# Mutating a minibinder against a DUF4258 protein

The target was a DUF4258 domain-containing protein from Bacillota.

Target sequence: MWLENGTDTAGLNHIITEHADDFLNKGITQEQIPDYVMNALENGKIVGYQGRGTGRPIYEFTYNGEIHKVAITVGNNGFIVGANPK

Starting 68-residue minibinder: MEEAYRQLEEIIENSPNLDTATRRFEAWLKRLEAKYGGSLSPAVIRKFLRLTFKLGWRHHLRKRAAQQ

This is the structural model for those sequences.
Amino acid sequence: MWLENGTDTAGLNHIITEHADDFLNKGITQEQIPDYVMNALENGKIVGYQGRGTGRPIYEFTYNGEIHKVAITVGNNGFIVGANPK
Amino acid sequence: MEEAYRQLEEIIENSPNLDTATRRFEAWLKRLEAKYGGSLSPAVIRKFLRLTFKLGWRHHLRKRAAQQ
Repeated sequence: MWLENGTDTAGLNHIITEHADDFLNKGITQEQIPDYVMNALENGKIVGYQGRGTGRPIYEFTYNGEIHKVAITVGNNGFIVGANPK
Repeated sequence: MEEAYRQLEEIIENSPNLDTATRRFEAWLKRLEAKYGGSLSPAVIRKFLRLTFKLGWRHHLRKRAAQQ
């Protein structure tokens, strides 16, 4: 599937533009987002789906000793398309 | 930087192994950093692109395994 927005960092740029405040409200700074998402994908388990159709998978994982949830879309090429904290 | 994501896909698809893909990725990342300015820090962009490369390569290997 095509990458959105037409920028070289479309996935990250999109995540920041749409959700930086949401992540910050959960205590996750912009600088931490790559590690946060990586931990969710590497160590998390899918506990639900967000949105229409099959939905965006919601990962539950432990981050800094606390339980966190984040919805993450991974594209057809394995690249991260978008993410939002739950 | 749509072209950058296309270039990263090409590096992954055309590299015979992880060693070669990694060398090409690192060279590519250096060229990108020399041209890139924006609101996000270079360190955040690098970390995200390294994650993207890791996930892209793992996906690539899964695709190849499924085709065998």

The target's site combined helical residues, including Leu12, Ile16, Pro34, Asp35 and Glu42, with loop residues, notably Asn76 through Ile80. The binder met it mainly with helices 1 and 3. Every structure and judgment of binding below came from a computed prediction, not a measurement. Residues belong to the binder unless marked as the target's.

## 1. Leu32Ile

Leu32, in helix 2, had no steady contact with the target. Predicted binding after Leu32Ile was on par with that of the starting design, which was retained. Isoleucine likewise stayed outside the interface.

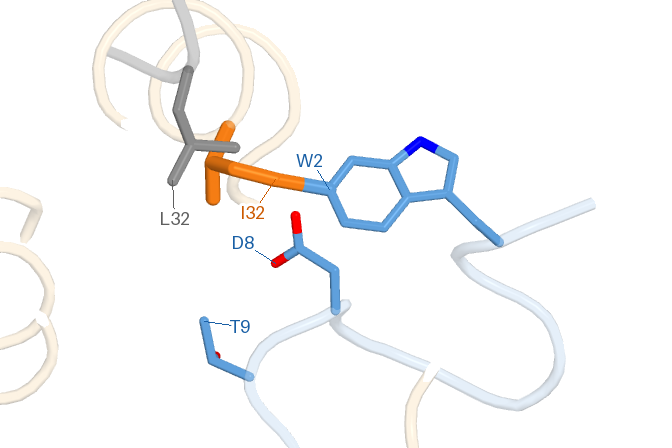
Leu32Ile near target Trp2, Asp8 and Thr9, with the old side chain gray, the new one orange and target residues blue. The close-ups each come from a single predicted structure, whose polar contacts are dashed; a bond that most other predictions lack is treated as absent in the text.

## 2. Ala4Asn, Glu9Thr and Phe48Met

In helix 1, Ala4's backbone hydrogen-bonded to target Asp8, and Glu9 lay against target Asn77 and Phe79. Phe48, in helix 3, touched target Leu12, Ile15, Pro34 and Ile80. Together, the mutations seemed to hurt predicted binding. The mutant could not be placed reliably, and no single mutation could be blamed.

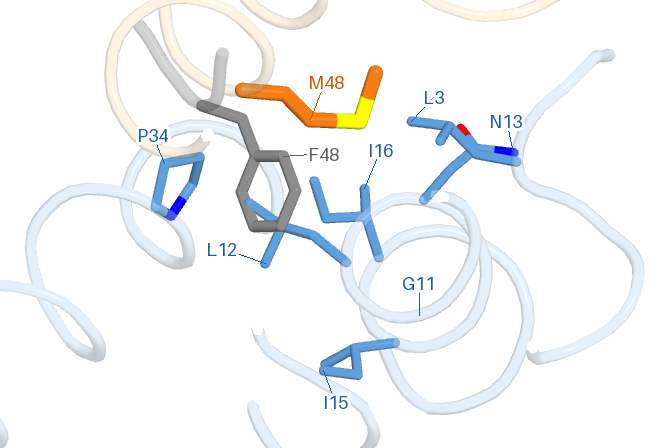
Phe48Met near target Leu12, Ile15, Ile16 and Pro34.

## 3. Thr52Asn

Thr52, in helix 3, rested against target Phe79. Swapping in asparagine gave a far stronger predicted binder, and the mutation was kept. Asn52 preserved that contact and added a hydrogen bond to the backbone of target Ile80. Its amide probably reached a partner that threonine's shorter side chain could not.

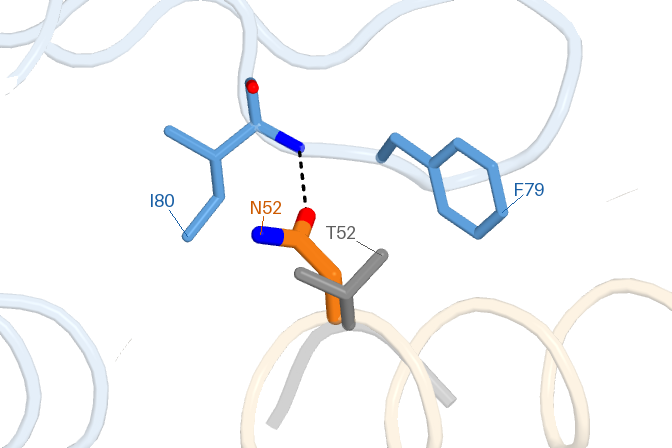
Thr52Asn with target Phe79 and Ile80.

## 4. Glu9Asp

Glu9 touched target Asn77 and Phe79. Glu9Asp left predicted affinity about as it was and was not adopted. The shorter acid touched only target Phe79, suggesting that the other contact was dispensable.

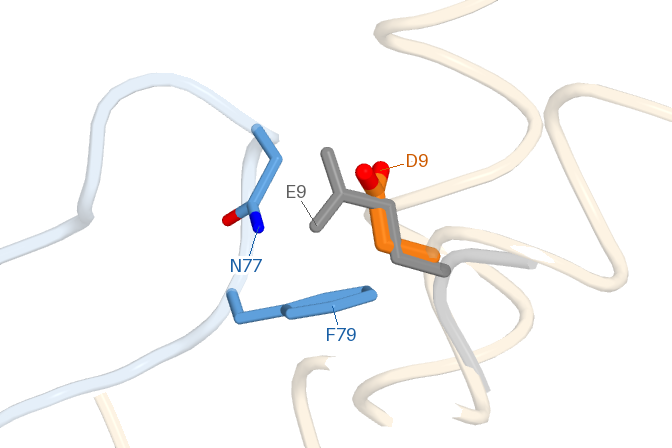
Glu9Asp with target Asn77 and Phe79.

## 5. Asn52Trp

Asn52 contacted target Phe79 and bonded to the backbone of target Ile80. Versus the best design so far, the tryptophan mutant was predicted to be much the weaker binder. No reliable pose emerged, but the bulky ring plausibly could not fit where the small amide had bonded.

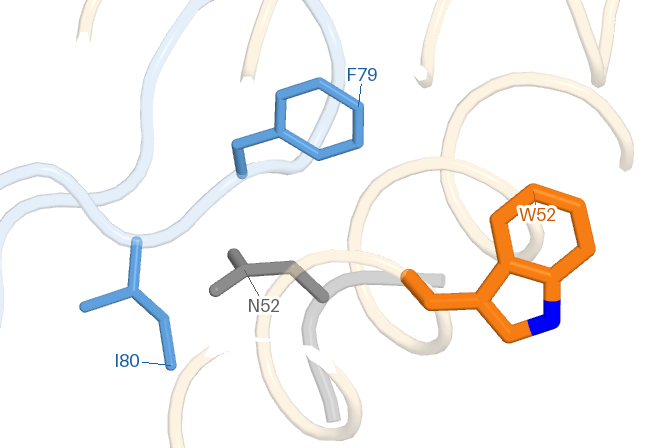
Asn52Trp laid onto the earlier design's pose, with target Phe79 and Ile80.

## 6. Leu49Val

Leu49, in helix 3, leaned on target Leu12. The prediction marked Leu49Val as a far worse binder. Valine made no steady contact, and Ile45 also lost target Leu12. Leucine's extra length probably helped close this hydrophobic patch.

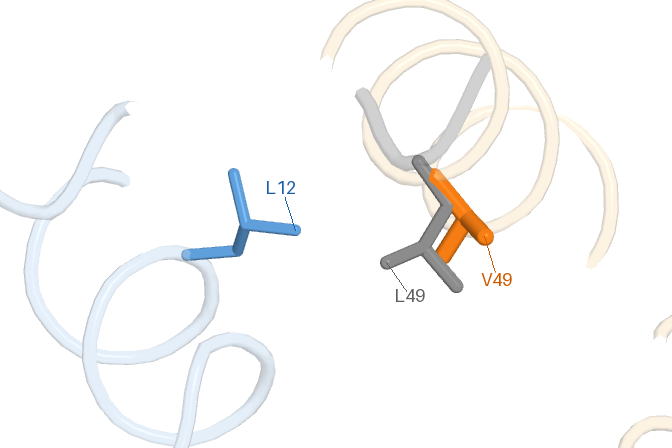
Leu49Val with target Leu12.

## 7. Glu9Ile

Glu9 still lay against target Asn77 and Phe79. Predicted binding after Glu9Ile was worse than that of the best design so far. Isoleucine kept both contacts, but Lys54 lost its salt bridge to target Glu42. Since aspartate was tolerated, this position may prefer an acid or disfavor branching near the backbone.

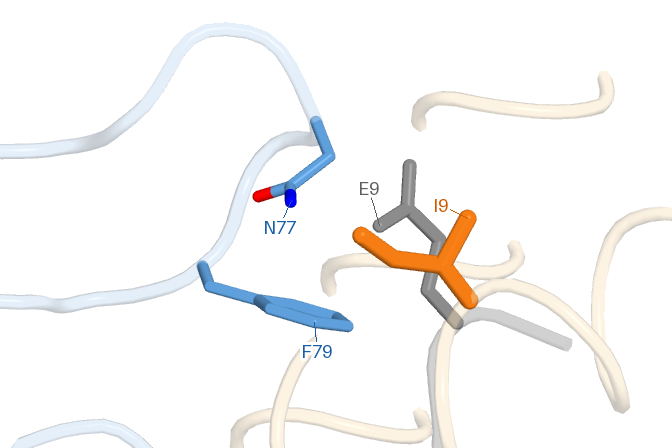
Glu9Ile with target Asn77 and Phe79.

## 8. Lys30Asp, Lys35Glu and Ile45Met

Both lysines, in helix 2, lacked steady contacts, while Ile45, in helix 3, touched target Leu12. The combination seemed neutral for predicted binding and was not kept. None of the new residues engaged the target steadily, although Val44 gained target Pro34. The charge reversals were probably tolerated because they lay outside the interface.

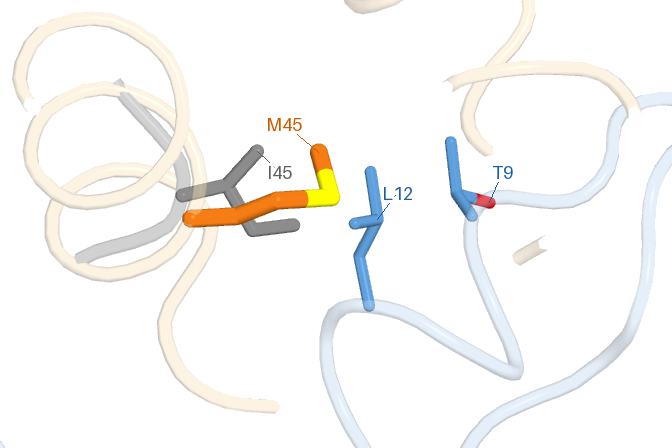
Ile45Met with target Thr9 and Leu12.

## 9. Phe48Trp

Phe48 sat among target Leu12, Ile15, Ile16, Pro34 and Ile80. With tryptophan swapped in, predicted binding became stronger, and the mutation was carried forward. Trp48 traded target Ile16 for Val37, while Tyr5 gained a hydrogen bond to the backbone of target Ala10. The larger ring probably filled this hydrophobic pocket better.

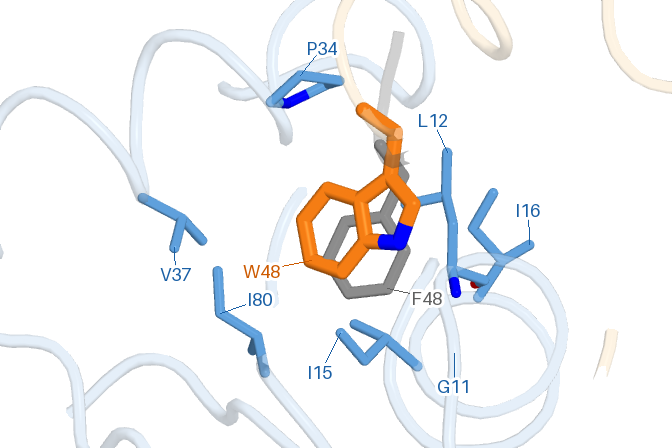
Phe48Trp among target Leu12, Ile15, Pro34, Val37 and Ile80.

## 10. Tyr5Leu, Gly56Thr and Arg58Glu

Tyr5, in helix 1, hydrogen-bonded to the target backbone at Ala10 and Ile80. In helix 3, Gly56 grazed target Asn77 through Phe79, and Arg58 formed a salt bridge with target Glu42. These mutations greatly weakened predicted affinity. Leu5 and Thr56 touched target Phe79, but both tyrosine bonds and the salt bridge vanished. Any of the three mutations could have contributed.

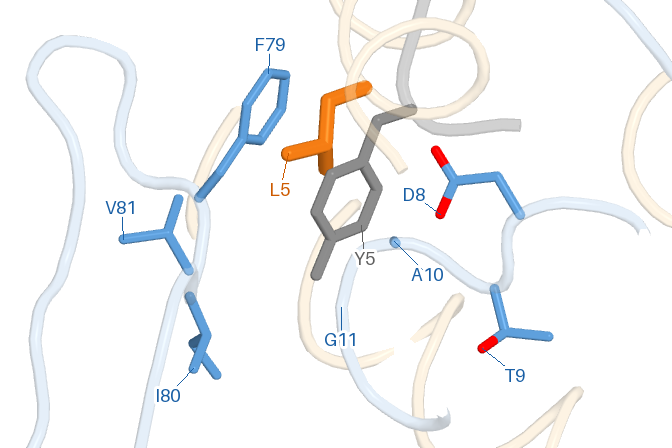
Tyr5Leu with target Ala10, Gly11, Phe79 and Ile80.

## 11. Gly56Thr

Gly56, which skimmed the target's Asn77 to Phe79 loop, was next mutated alone. Against the best design so far, this mutant was expected to bind far more weakly. Threonine still only brushed the loop, and Ile12 lost target Phe79. Glycine's lack of a side chain may have let the helices settle closer to the target.

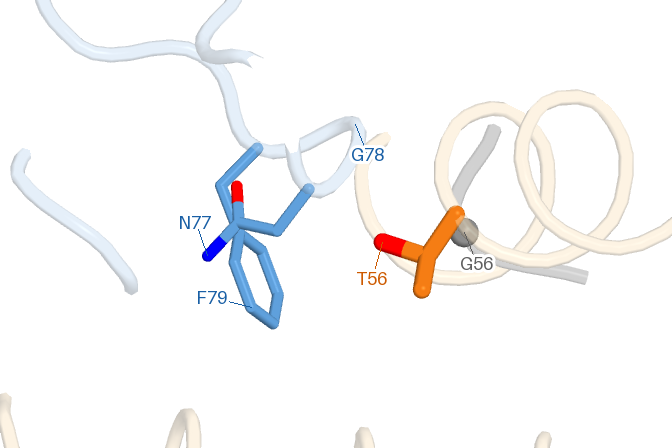
Gly56Thr with target Asn77, Gly78 and Phe79.

## 12. Leu40Lys

Leu40, in a loop, covered target Leu12 and Ile16. Leu40Lys was computed to be a much worse binder. Lysine instead grazed target Met1 and Trp2, and Tyr5 and Glu9 each lost a hydrogen bond. Placing a charge against a hydrophobic patch probably shifted the binder.

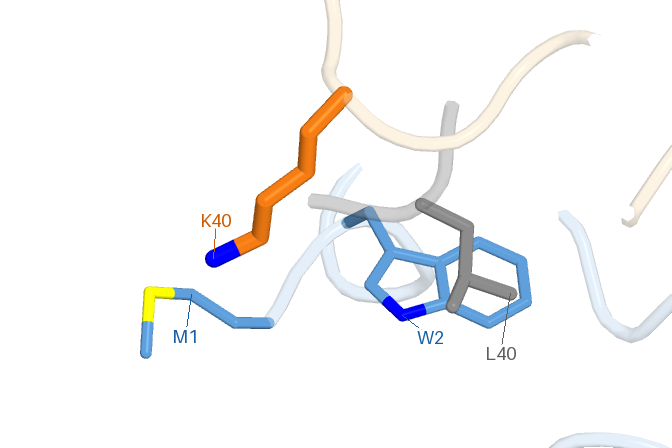
Leu40Lys near target Met1 and Trp2, with the old binder laid onto the new pose.

## 13. Ile12Met

Ile12, in helix 1, rested on target Phe79. Modelled binding after Ile12Met was far worse than that of the best design so far. Methionine kept that contact, though Glu9 lost it. The contacts did not explain so large a drop.

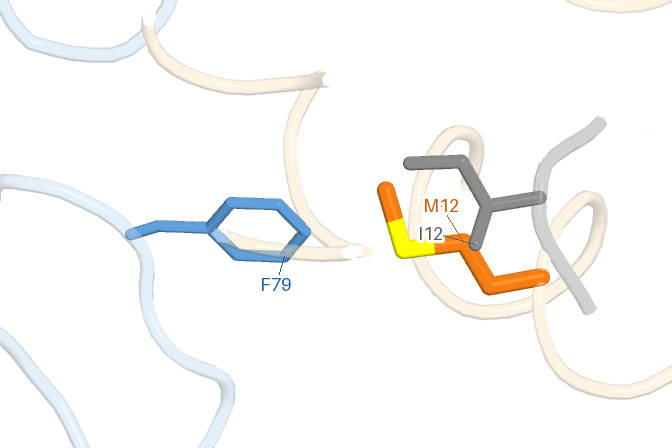
Ile12Met with target Phe79.

## 14. Lys54Arg, His59Val and Lys63Arg

Along helix 3, Lys54 paired with target Glu42, His59 bonded to the backbone of target Asn76 and touched target Asn77 and Gly78, and Lys63 had no steady partner. The set seemed to help predicted binding, and all three were kept. Arg54 preserved the salt bridge, Val59 touched target Asn77, and Arg63 took over the backbone bond. Arginine's reach may have helped, but no mutation was tested alone.

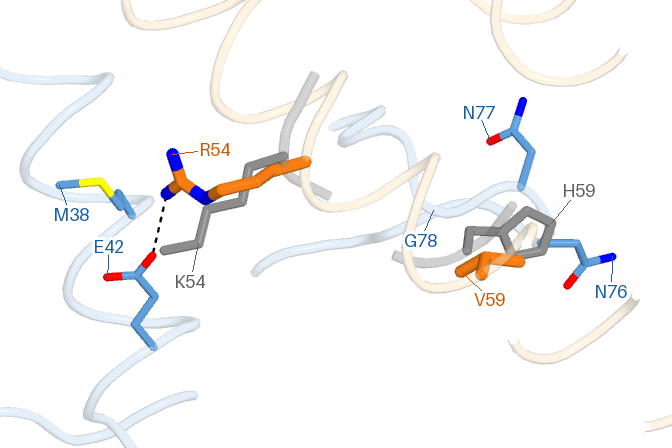
His59Val and Lys54Arg with target Met38, Glu42, Asn76 and Asn77.

## 15. Tyr5Lys, Leu51Val and Arg54Thr

Tyr5 bonded to target Ala10 and Ile80, Leu51 in helix 3 touched target Met38 and Ile80, and Arg54 paired with target Glu42. Swapping in all three gave a weaker predicted binder. Lys5 kept both backbone bonds, but positions 5 and 51 stopped packing against target Ile80, and Thr54 could not form the salt bridge. Any of these losses may have mattered.

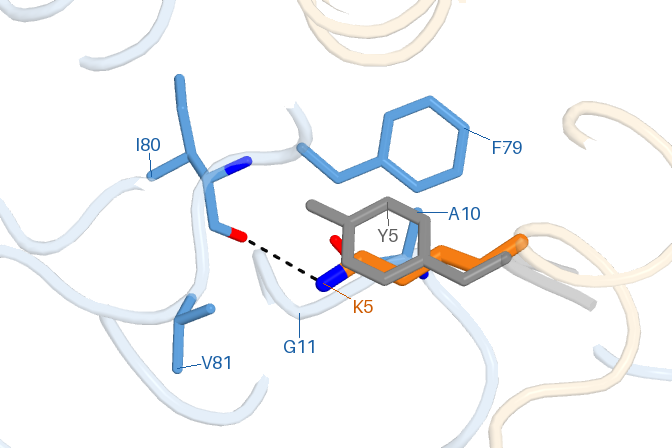
Tyr5Lys with target Ala10, Phe79 and Ile80.

## 16. Glu2Ala

Glu2, near the amino terminus, had no lasting target contact. Glu2Ala left predicted affinity essentially unchanged and was not adopted. Alanine found no partner either, which probably explained the indifference.

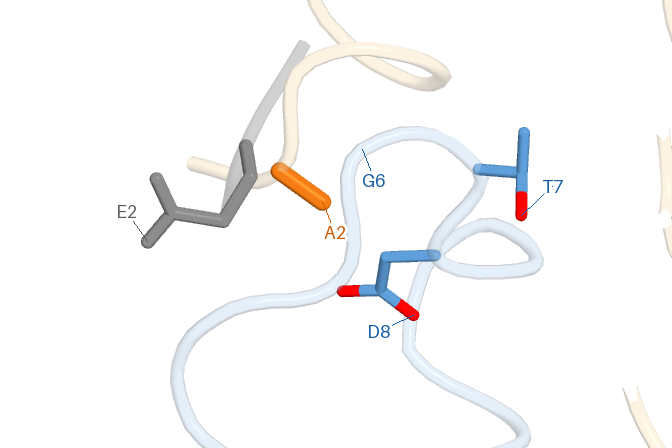
Glu2Ala near target Gly6, Thr7 and Asp8.

## 17. Tyr5Ile

Tyr5 bridged the target backbone at Ala10 and Ile80 while touching target Phe79. Versus the best design so far, Tyr5Ile was the weaker predicted binder. Isoleucine still touched target Ala10 and Phe79, but its side chain could not hydrogen-bond, suggesting that hydrophobic contact alone was insufficient.

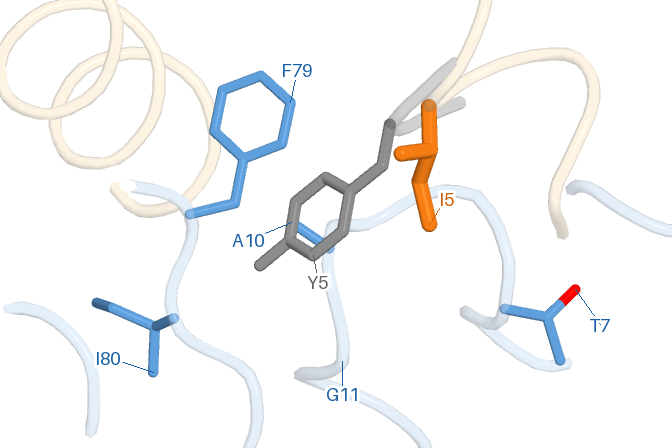
Tyr5Ile with target Ala10, Phe79 and Ile80.

## 18. Leu40Ala

Leu40 lay over target Leu12 and Ile16. The prediction marked Leu40Ala as a worse binder. That packing disappeared, while Ser39 and the Ala40 backbone hydrogen-bonded to target Asn13. These bonds apparently could not replace the hydrophobic cover, which the lysine mutant had also lost.

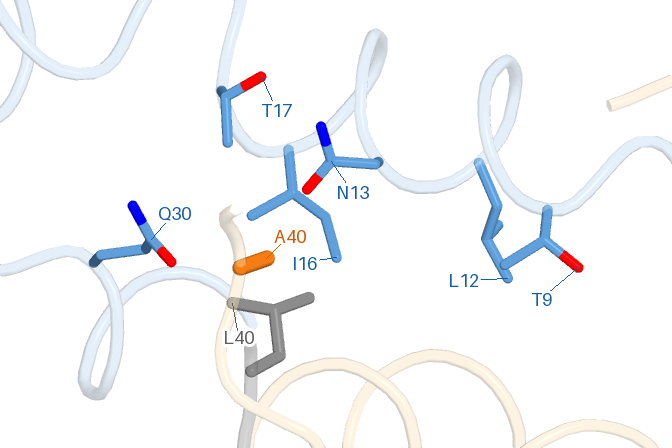
Leu40Ala with target Leu12, Asn13 and Ile16.

## 19. Tyr5Trp, Leu55Arg and Val59Ile

Tyr5 bonded to target Ala10 and Ile80; in helix 3, Leu55 touched target Ile80 and Val59 touched target Asn77. Predicted binding after these mutations was worse than that of the best design so far. Trp5 met target Gly11, Leu12 and Phe79 but made neither bond. Arg55 and Ile59 kept their predecessors' contacts, and Arg55 added a bond to the backbone of target Gly78. Losing tyrosine's bonds was a plausible cause, though not isolated here.

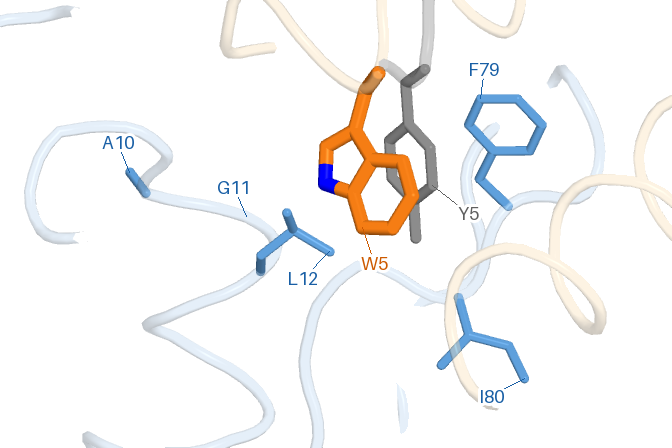
Tyr5Trp with target Ala10, Gly11, Leu12, Phe79 and Ile80.

## What this target wants from a binder

Mutant 14 was the best overall, carrying Phe48Trp, Thr52Asn, Lys54Arg, His59Val and Lys63Arg. It was predicted to bind far better than the start, with a confidently modelled interface.

Final sequence: MEEAYRQLEEIIENSPNLDTATRRFEAWLKRLEAKYGGSLSPAVIRKWLRLNFRLGWRVHLRRRAAQQ

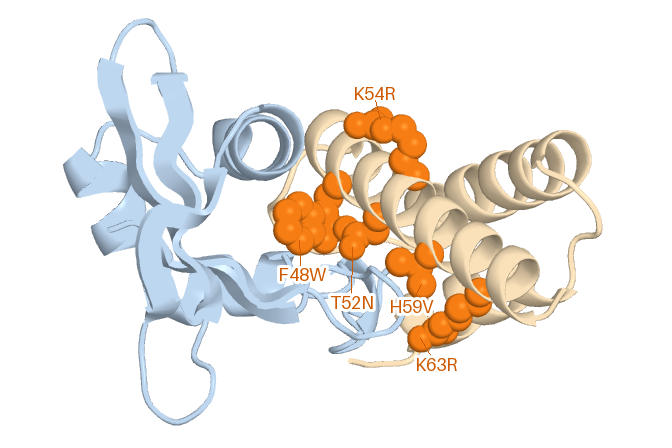
The final complex, with the target pale blue, the binder pale orange and side chains that differ from the start as orange spheres.

The predictions favored a large aromatic, Trp48, in the target's hydrophobic pocket, supported by leucines at 40 and 49 and by Ile12 against target Phe79. They also favored side chains that hydrogen-bonded to the target's backbone: Asn52 to target Ile80, and Tyr5 to target Ala10 and Ile80. Leu51 and Leu55 against target Ile80, Arg54 opposite target Glu42, and Arg63 at target Asn76 added further contacts, although these positions were only mutated in combinations.

The predictions disfavored great bulk at 52, threonine in place of Gly56, a charged or small residue at 40, valine at 49, methionine at 12, and isoleucine at 5 or 9. The mutations tried outside the interface brought no predicted gain.